# A nanobody against a ParB/Sulfiredoxin domain protein

The target is a ParB/Sulfiredoxin domain-containing protein from Pseudomonadota, and the chain used here may be a single domain of it.

Target sequence: MRFRFPLLPAEFEIPDAWWSDAGMNAFCARTPAYRSALGAIAVPLREIEPPFRNPEAMRDWHGFDRERLVRILNGIAADTVIAPVPVSTLARTGFPESPFRYRIRDGLHRFYASVAAGFECLPVVIE

The site is built mostly from loops and mixes aromatic rings and prolines with charged side chains. The binder is a nanobody of 121 residues.

Starting nanobody: DVQLVESGGGLVQPGGSLRLSCAASGFIFSIDAQGWFRQAPGKEREFIGSILVDLGVTFYAVSEKGRFTISRDNSKNTLYLQMNSLRPEDTAVYYCAARVYLSPSRIVLYWGQGTLVTVSS

In silico complex, binder last:
């Protein structure tokens, strides 16, 4: 399946079998973000720089780890509590002139799963 | 050993076009993003634009919107800058930069040596 980023001219894919295995076929986002822990704040996905999917580090498919992605998607479909994503402000990244305010420190699969699920926001903690 | 090597600089007439290249080699860690900068004599270094390597999405400084285009050939690990409608004020040394993750929390910029572009009659 192909998915688009908010306000970016880019797409990414998740294999159809992975989407089905996660129970996402009938899923429709009803909240701005996945359910998360107390203390998390919801940040618009369009304000977060998409993390690099390194295919050399995560080899299952285009920089994804199948087990992690399917587990996160299954948690979204079942409306379970999923940990918030640690982010930092983009001013610490060294490249100016970006529409993004935040950079993900860890949580590549939670970010891409949230975009694919059709959420508007991501639960984060700012570090 | 890590290298960024710019090429394609030279003398060009006003209104002309030029394509700069930046070949990356020797990187142990994957390049996350790349960018172009320039520095005119007696001025501070100026951001031109950048690209997210994974997605191919580009961003430009407001001042350069419309004349310059950034692209990347991921198979050749080479970044490009297409410059059109060149003006004398575009005369500068043009630098390529690469953003690299050394760890999940540590990001480092690497710089090329620069290539000179001169726009003159």
């Amino acid at each position: 399946m192909r998915f688009r980023f908010p306000l970016l001219p880019a797409e990414f894919e998740i294999p159809d079998a992975w989407w089905s295995d996660a129970g996402m076929n009938a899923f429709c986002a009803r909240t701005p973000a996945y359910r998360s822990a107390l203390g998390a704040i919801a940040v618009p996905l369009r304000e977060i720089e998409p993390p690099f999917r390194n295919p050399e580090a995560m080899r299952d498919w285009h920089g994804f780890d199948r087990e992690r992605l399917v587990r996160i998607l299954n948690g979204i479909a079942a409306d379970t509590v999923i940990a918030p994503v640690p982010v930092s402000t983009l001013a610490r990244t060294g490249f100016p002139e970006s529409p993004f305010r935040y950079r993900i420190r860890d949580g590549l699969h939670r970010f891409y799963a949230s975009v694919a699920a059709g959420f508007e926001c991501l639960p984060v903690v700012i570090e | 050993d890590v290298q960024l090597v710019e090429s394609g600089g030279g003398l060009v007439q006003p209104g002309g076009s030029l394509r700069l290249s930046c070949a990356a080699s020797g990187f142990i860690f994957s390049i996350d993003a790349q960018g172009w900068f320039r520095q005119a004599p007696g001025k501070e270094r100026e951001f031109i634009g950048s690209i997210l390597v994974d997605l191919g999405v580009t961003f430009y400084a407001v001042s350069e919107k419309g004349r310059f285009t950034i692209s990347r050939d991921n198979s050749k690990n080479t970044l490009y800058l297409q410059m059109n409608s060149l003006r004398p004020e575009d005369t500068a040394v043009y630098y390529c930069a690469a953003r690299v993750y050394l760890s999940p929390s540590r990001i480092v910029l690497y710089w090329g040596q620069g290539t000179l572009v001169t726009v003159s009659s």

Residues are numbered sequentially along each chain, without an antibody numbering scheme. All structures and binding effects described here come from computation and would have to be confirmed by experiment.

In the starting model, the target loop carrying Phe95 and Pro96 lies against the nanobody's Ala33, Phe37, Phe47, Arg99 and Leu109. CDR1 and CDR2 meet the target stretch from Glu49 to Arg53, while CDR3 reaches target Glu49 and Arg103. Each mutant is made from the best design so far, the incumbent, and compared with it.

## CDR1 and its flank

Changing Gly35 to Glu, at the end of the nanobody's CDR1, is predicted to destabilize the complex severely. The glycine only grazes target Phe95, and the mutant cannot be placed reliably on the target, so there are no new contacts to inspect. A plausible reading is that a carboxylate beside a phenyl ring both crowds the space and loses water without finding a partner. The starting design remains the incumbent.

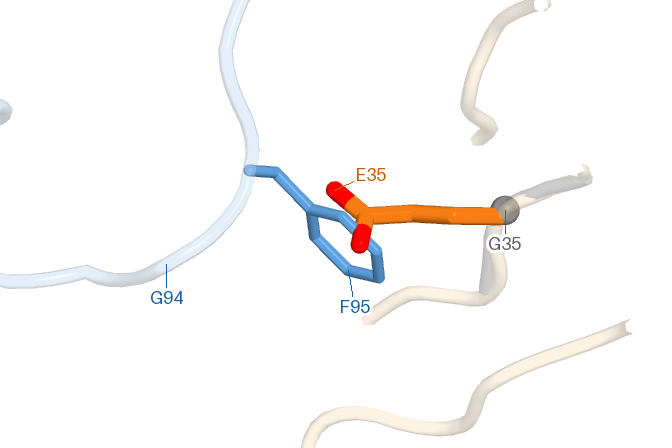
Gly35 to Glu is laid onto the earlier pose, with the old residue in gray, the new side chain in orange, and target Gly94 and Phe95 in blue. Dashes in these pictures mark polar contacts in a single prediction; the description keeps to bonds found in a majority of the models.

The Asp32 to Gln mutant is expected to be a weaker binder. The aspartate rests against target Phe52 and forms a salt bridge with target Arg103, although it also sits near the like charge of target Glu49. Glutamine replaces that repulsion with a hydrogen bond to Glu49 but gives up the other contacts, and nanobody Tyr101 and Asp54 lose their packing against target Arg103 and Arg53, respectively. Relieving the repulsion apparently does not repay these losses, so Asp32 stays.

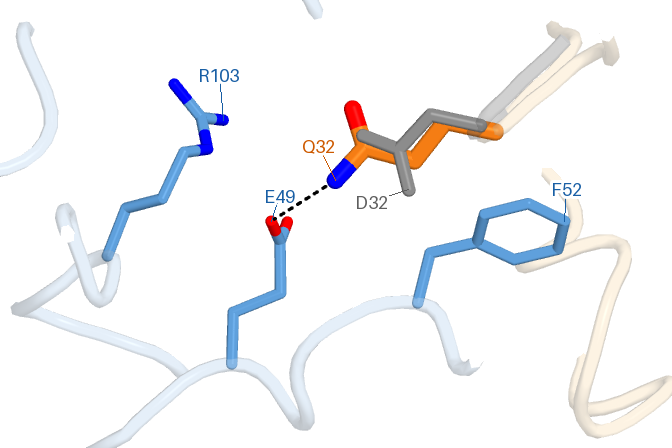
Asp32 to Gln is shown with target Glu49, Phe52 and Arg103.

Phe29 to Trp, also in CDR1, is predicted to stabilize the complex. The phenylalanine has no consistent partner, whereas the larger indole lies against target Glu56. Elsewhere, the backbone of nanobody Val62 gains a hydrogen bond to target Glu97, so the benefit could come from the local contact or from a small change in how the nanobody sits. The Trp29 mutant becomes the incumbent.

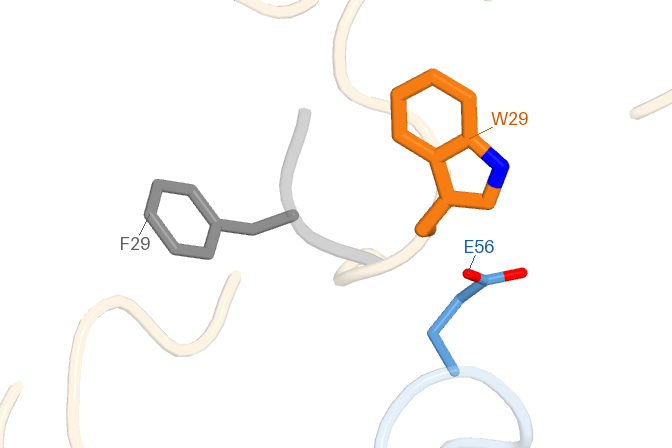
Phe29 to Trp is shown beside target Glu56, with the old binder laid onto the new pose.

## CDR3 and CDR2 against the target's charged residues

Together, Pro104 to Tyr and Ser105 to Glu in CDR3 leave predicted binding about the same. Ser105 only brushes target Arg105, and the glutamate forms a salt bridge with it. At position 104, however, a backbone hydrogen bond to target Arg103 disappears, and the tyrosine makes just a glancing contact with Arg105. Nanobody Asp32 also regains its bridge to Arg103, which the incumbent's model lacks. Gains and losses may cancel, and neither substitution is kept.

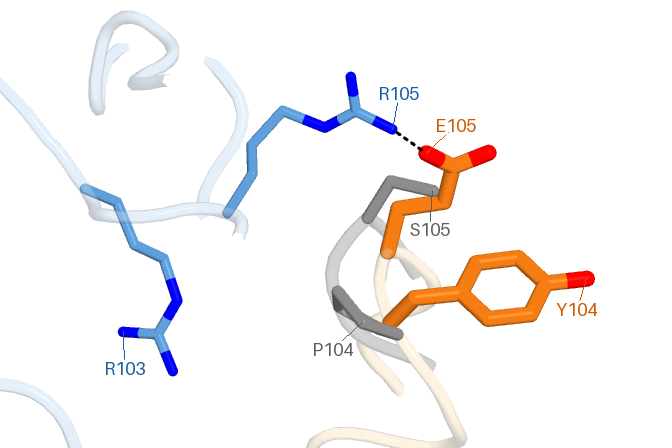
Pro104 to Tyr and Ser105 to Glu are shown with target Arg103 and Arg105.

In CDR2, Leu52 to Phe is expected to give a weaker binder. Leucine sits against target Glu49, and the ring keeps that contact while also reaching target Pro96. That proline now meets nanobody Ala33 and Arg99 instead of framework Phe37 and Phe47, and Ala33 loses target Phe95. The extra bulk seems to draw the target loop off its seat on the framework. Leu52 is retained.

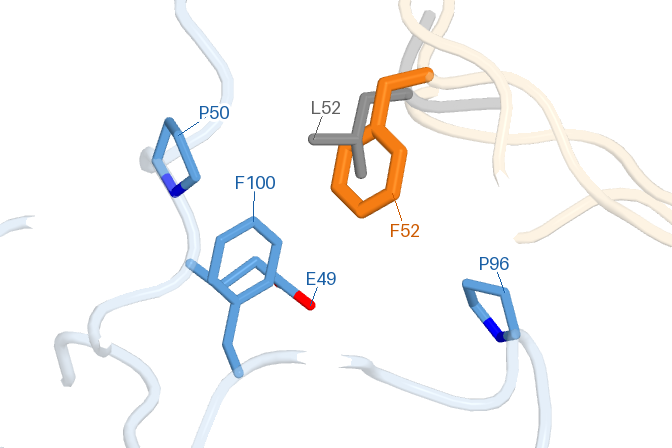
Leu52 to Phe is shown among target Glu49, Pro50, Pro96 and Phe100.

Arg99 to Ile in CDR3 is predicted to destabilize the complex greatly. The arginine forms a salt bridge with target Glu49 and lies against target Phe95, a pairing that suits its long chain and charged tip. The mutant has no dependable binding arrangement, probably because a short, branched hydrocarbon cannot serve both partners. The incumbent keeps Arg99.

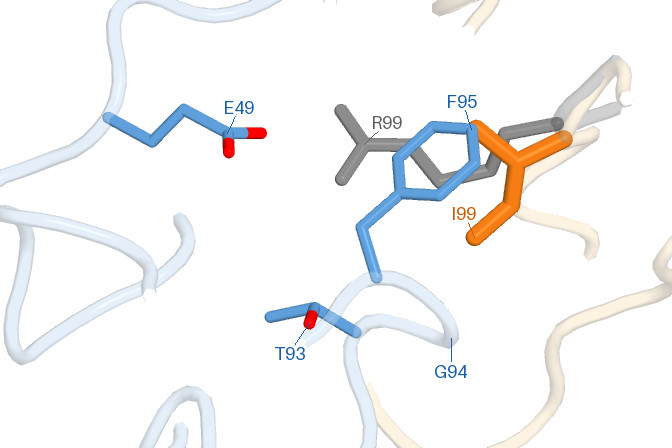
Arg99 to Ile is laid onto the earlier pose beside target Glu49, Thr93, Gly94 and Phe95.

With Ser105 to Gln, the predicted stability of the complex is essentially unchanged. The longer side chain settles against target Arg105, which serine hardly reaches. Touching a flexible arginine may simply be worth little, and the serine stays.

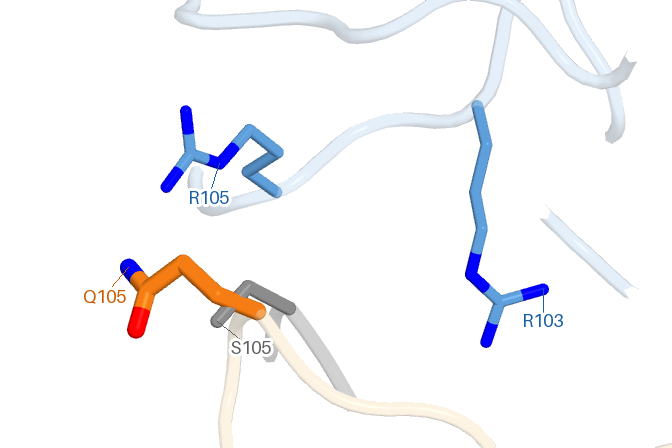
Ser105 to Gln is shown with target Arg103 and Arg105.

## Around the target's Phe95 loop

The mutant combining Trp29 to Phe with Ala33 to Ile is expected to be a weaker binder. Here Phe29 contacts target Asn54 and Ala57 as well as Glu56, and Ile33 adds target Pro96 to the alanine's contact with Phe95. Meanwhile nanobody Phe37 loses Pro96, nanobody Ser50 loses Phe95, and the hydrogen bond from nanobody Val62 to target Glu97 breaks. Isoleucine may be wedging the loop away, but its effect cannot be separated from the reversal at position 29. Both substitutions are dropped.

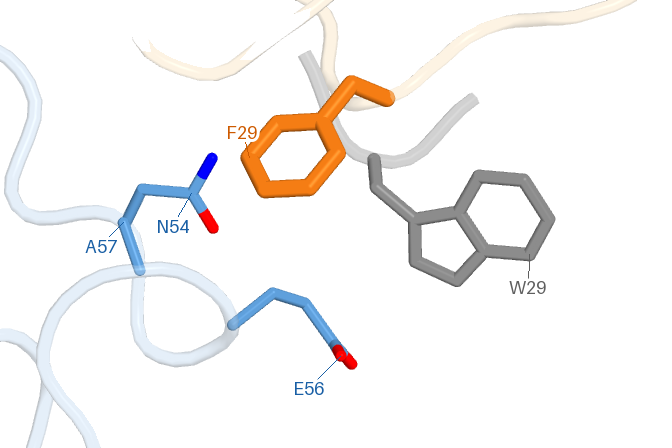
Trp29 to Phe is shown with target Asn54, Glu56 and Ala57.

At the base of CDR3, Ala97 to Tyr is predicted to destabilize the complex. Alanine touches target Phe95, while tyrosine finds no lasting contact with the target. Nanobody Ala33, Arg99 and Leu109 also lose hold of Phe95, which suggests that the rigid ring disrupts the pocket receiving it. The incumbent is unchanged.

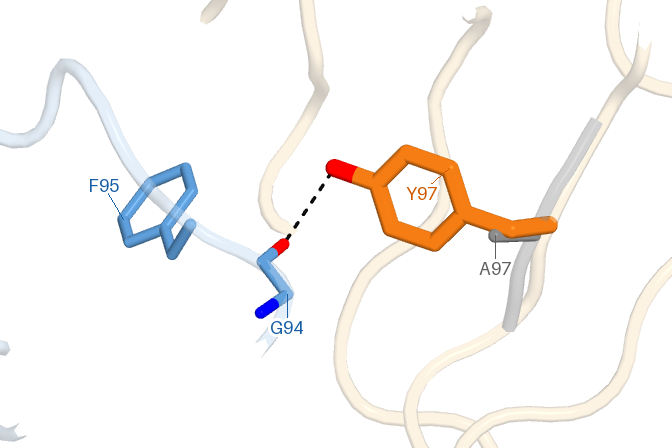
Ala97 to Tyr is shown with target Gly94 and Phe95.

Pairing Trp29 to Val with Leu52 to Trp is expected to make a much weaker binder. Valine gives up target Glu56 and only skims target Phe52 and Asn54. Trp52 keeps target Glu49 and reaches target Pro96, while nanobody Ala33 loses target Phe95 and nanobody Phe37 loses Pro96. This resembles the shift seen with phenylalanine at position 52, so bulk there is a reasonable suspect, although the valine may share the blame. Neither is carried forward.

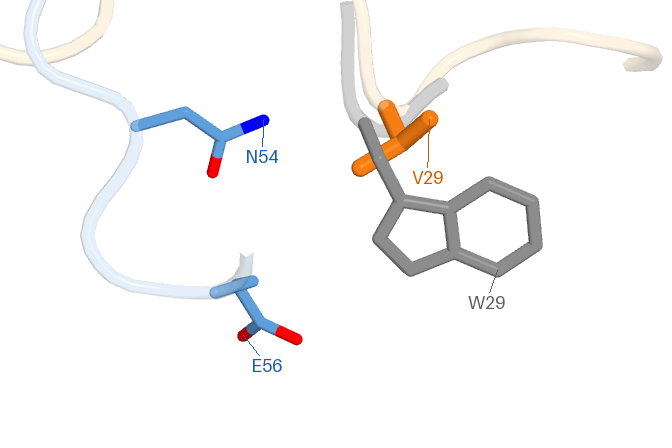
Trp29 to Val is shown with target Asn54 and Glu56.

Ser50 to Ile in CDR2, made with Arg99 to Ser, is predicted to destabilize the complex severely. Both original side chains line the space around target Phe95, and the arginine also pairs with target Glu49. No trustworthy pose emerges for the mutant. Losing the arginine could be enough to explain this, so the pair says little about isoleucine at position 50, and both original residues stay.

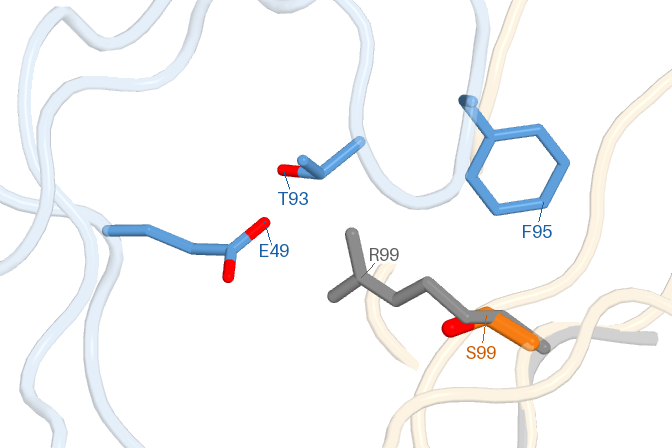
Arg99 to Ser is shown with target Glu49, Thr93 and Phe95.

The mutant carrying Asp32 to Pro and Arg99 to Ala is expected to be a far weaker binder. It removes the aspartate that rests on target Phe52 along with the arginine that engages target Glu49 and Phe95, and its position on the target is uncertain. Proline might also distort CDR1, though that effect is not isolated. The outcome agrees with the other replacements of Arg99, and the incumbent stands.

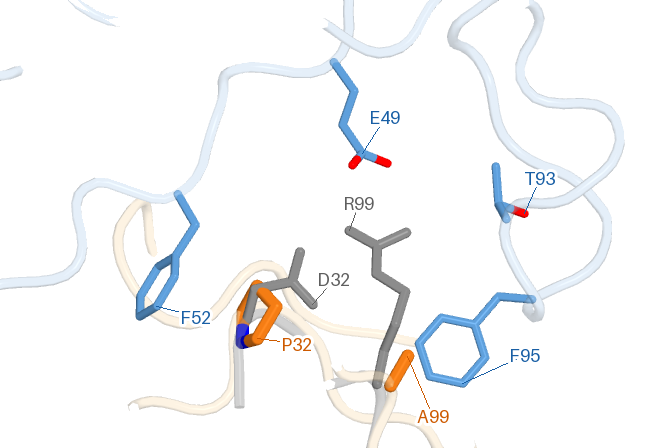
Asp32 to Pro and Arg99 to Ala are laid onto the earlier pose with target Glu49, Phe52, Thr93 and Phe95.

Ala97 to Arg is predicted to stabilize the complex. Arginine preserves the contact with target Phe95 and adds a hydrogen bond to the backbone of target Gly94. Nanobody Ser30 gains a hydrogen bond to target Asn54, while nanobody Leu109 lets go of Phe95. Size alone therefore does not explain the tyrosine result: a flexible chain can presumably bend past the target's ring to reach the backbone, where a rigid aromatic cannot. Arg97 joins Trp29 in the new incumbent.

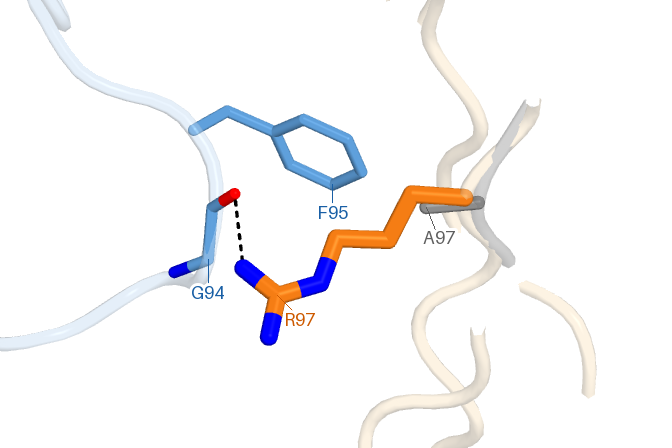
Ala97 to Arg is shown with target Gly94 and Phe95.

## Target Arg103 and the CDR1 edge

Asp32 to Glu is expected to produce a much weaker binder. Like aspartate, glutamate lies against target Phe52 and near target Glu49, and it forms a salt bridge with target Arg103 that this incumbent lacks. Nanobody Ser30 and Tyr101 gain contact with Phe52 and nanobody Trp29 with target Ala57, while nanobody Pro104 loses target Arg105. These contacts do not explain so large a penalty for one extra methylene. Asp32 is retained.

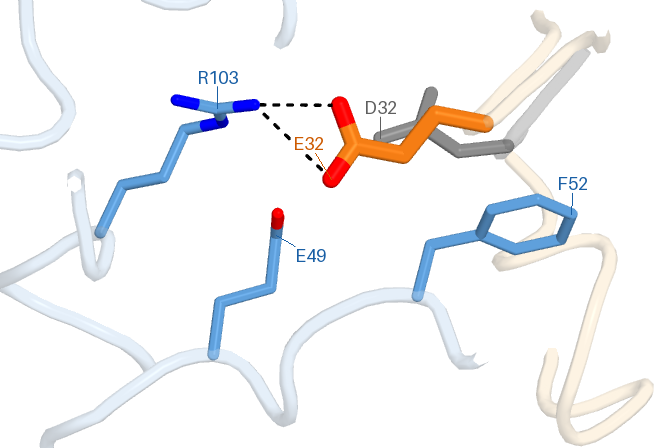
Asp32 to Glu is shown with target Glu49, Phe52 and Arg103.

In CDR3, Tyr101 to Gln together with Ile107 to Val is predicted to stabilize the complex. The tyrosine leans against target Arg103, whereas glutamine hydrogen bonds to it. Ile107 only grazes target Arg92, Thr93 and Arg103, and valine stays in light contact with the arginines. Nanobody Pro104 loses its packing against target Arg105. An amide is a natural partner for a guanidinium group, but either substitution could supply the gain, and both pass into the incumbent.

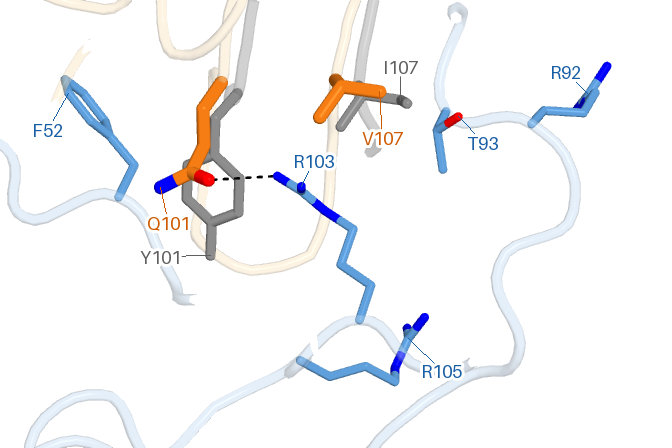
Tyr101 to Gln and Ile107 to Val are shown with target Phe52, Arg92, Thr93, Arg103 and Arg105.

The Trp29 to Asn mutant is expected to bind about as well as the incumbent. Asparagine loses the indole's packing against target Glu56 and only brushes target Phe52, Asn54 and Glu56. That packing thus appears dispensable in this background, which cautions against attributing the earlier gain to the indole contact alone. Trp29 stays.

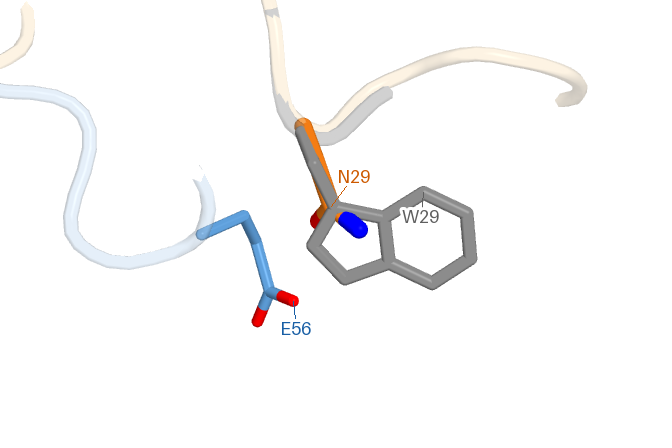
Trp29 to Asn is shown beside target Glu56.

## The interface as a whole

The best design carries Phe29 to Trp, Ala97 to Arg, Tyr101 to Gln and Ile107 to Val. It is expected to be a much stronger binder than the starting nanobody, and its interface is modelled with confidence.

Final nanobody: DVQLVESGGGLVQPGGSLRLSCAASGFIWSIDAQGWFRQAPGKEREFIGSILVDLGVTFYAVSEKGRFTISRDNSKNTLYLQMNSLRPEDTAVYYCRARVQLSPSRVVLYWGQGTLVTVSS

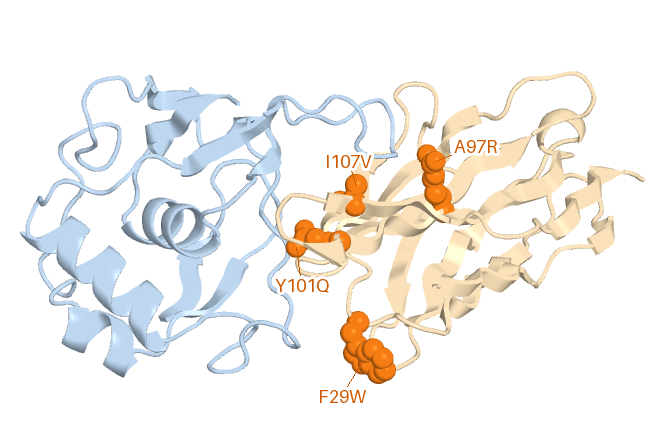
The whole final complex is shown with the target in pale blue, the binder in pale orange, and the side chains that differ from the start as orange spheres.

The predictions favor a binder that cradles target Phe95 and Pro96, using framework aromatics at 37 and 47 and small residues at 33, 35 and 50, although only position 35 among these is tested alone. They favor arginine at 99, where it bridges to target Glu49 and lies against Phe95, and arginine at 97, where it reaches the backbone of target Gly94. Aspartate is preferred at 32 over glutamine or glutamate, and leucine at 52 over an aromatic ring. Nanobody Asp54, paired with target Arg53, and the hydrophobic Leu55 and Phe59 also contribute to the modelled interface but are never varied.

Near target Arg103, the predictions favor Gln101 and Val107 as a pair. Binder position 29 accepts tryptophan or asparagine, and positions 104 and 105 tolerate the changes tried. What the predictions discourage is removing the binder's Arg99, replacing its Asp32, or crowding the target's Phe95 loop with an acid at 35 or a rigid ring at 52 or 97.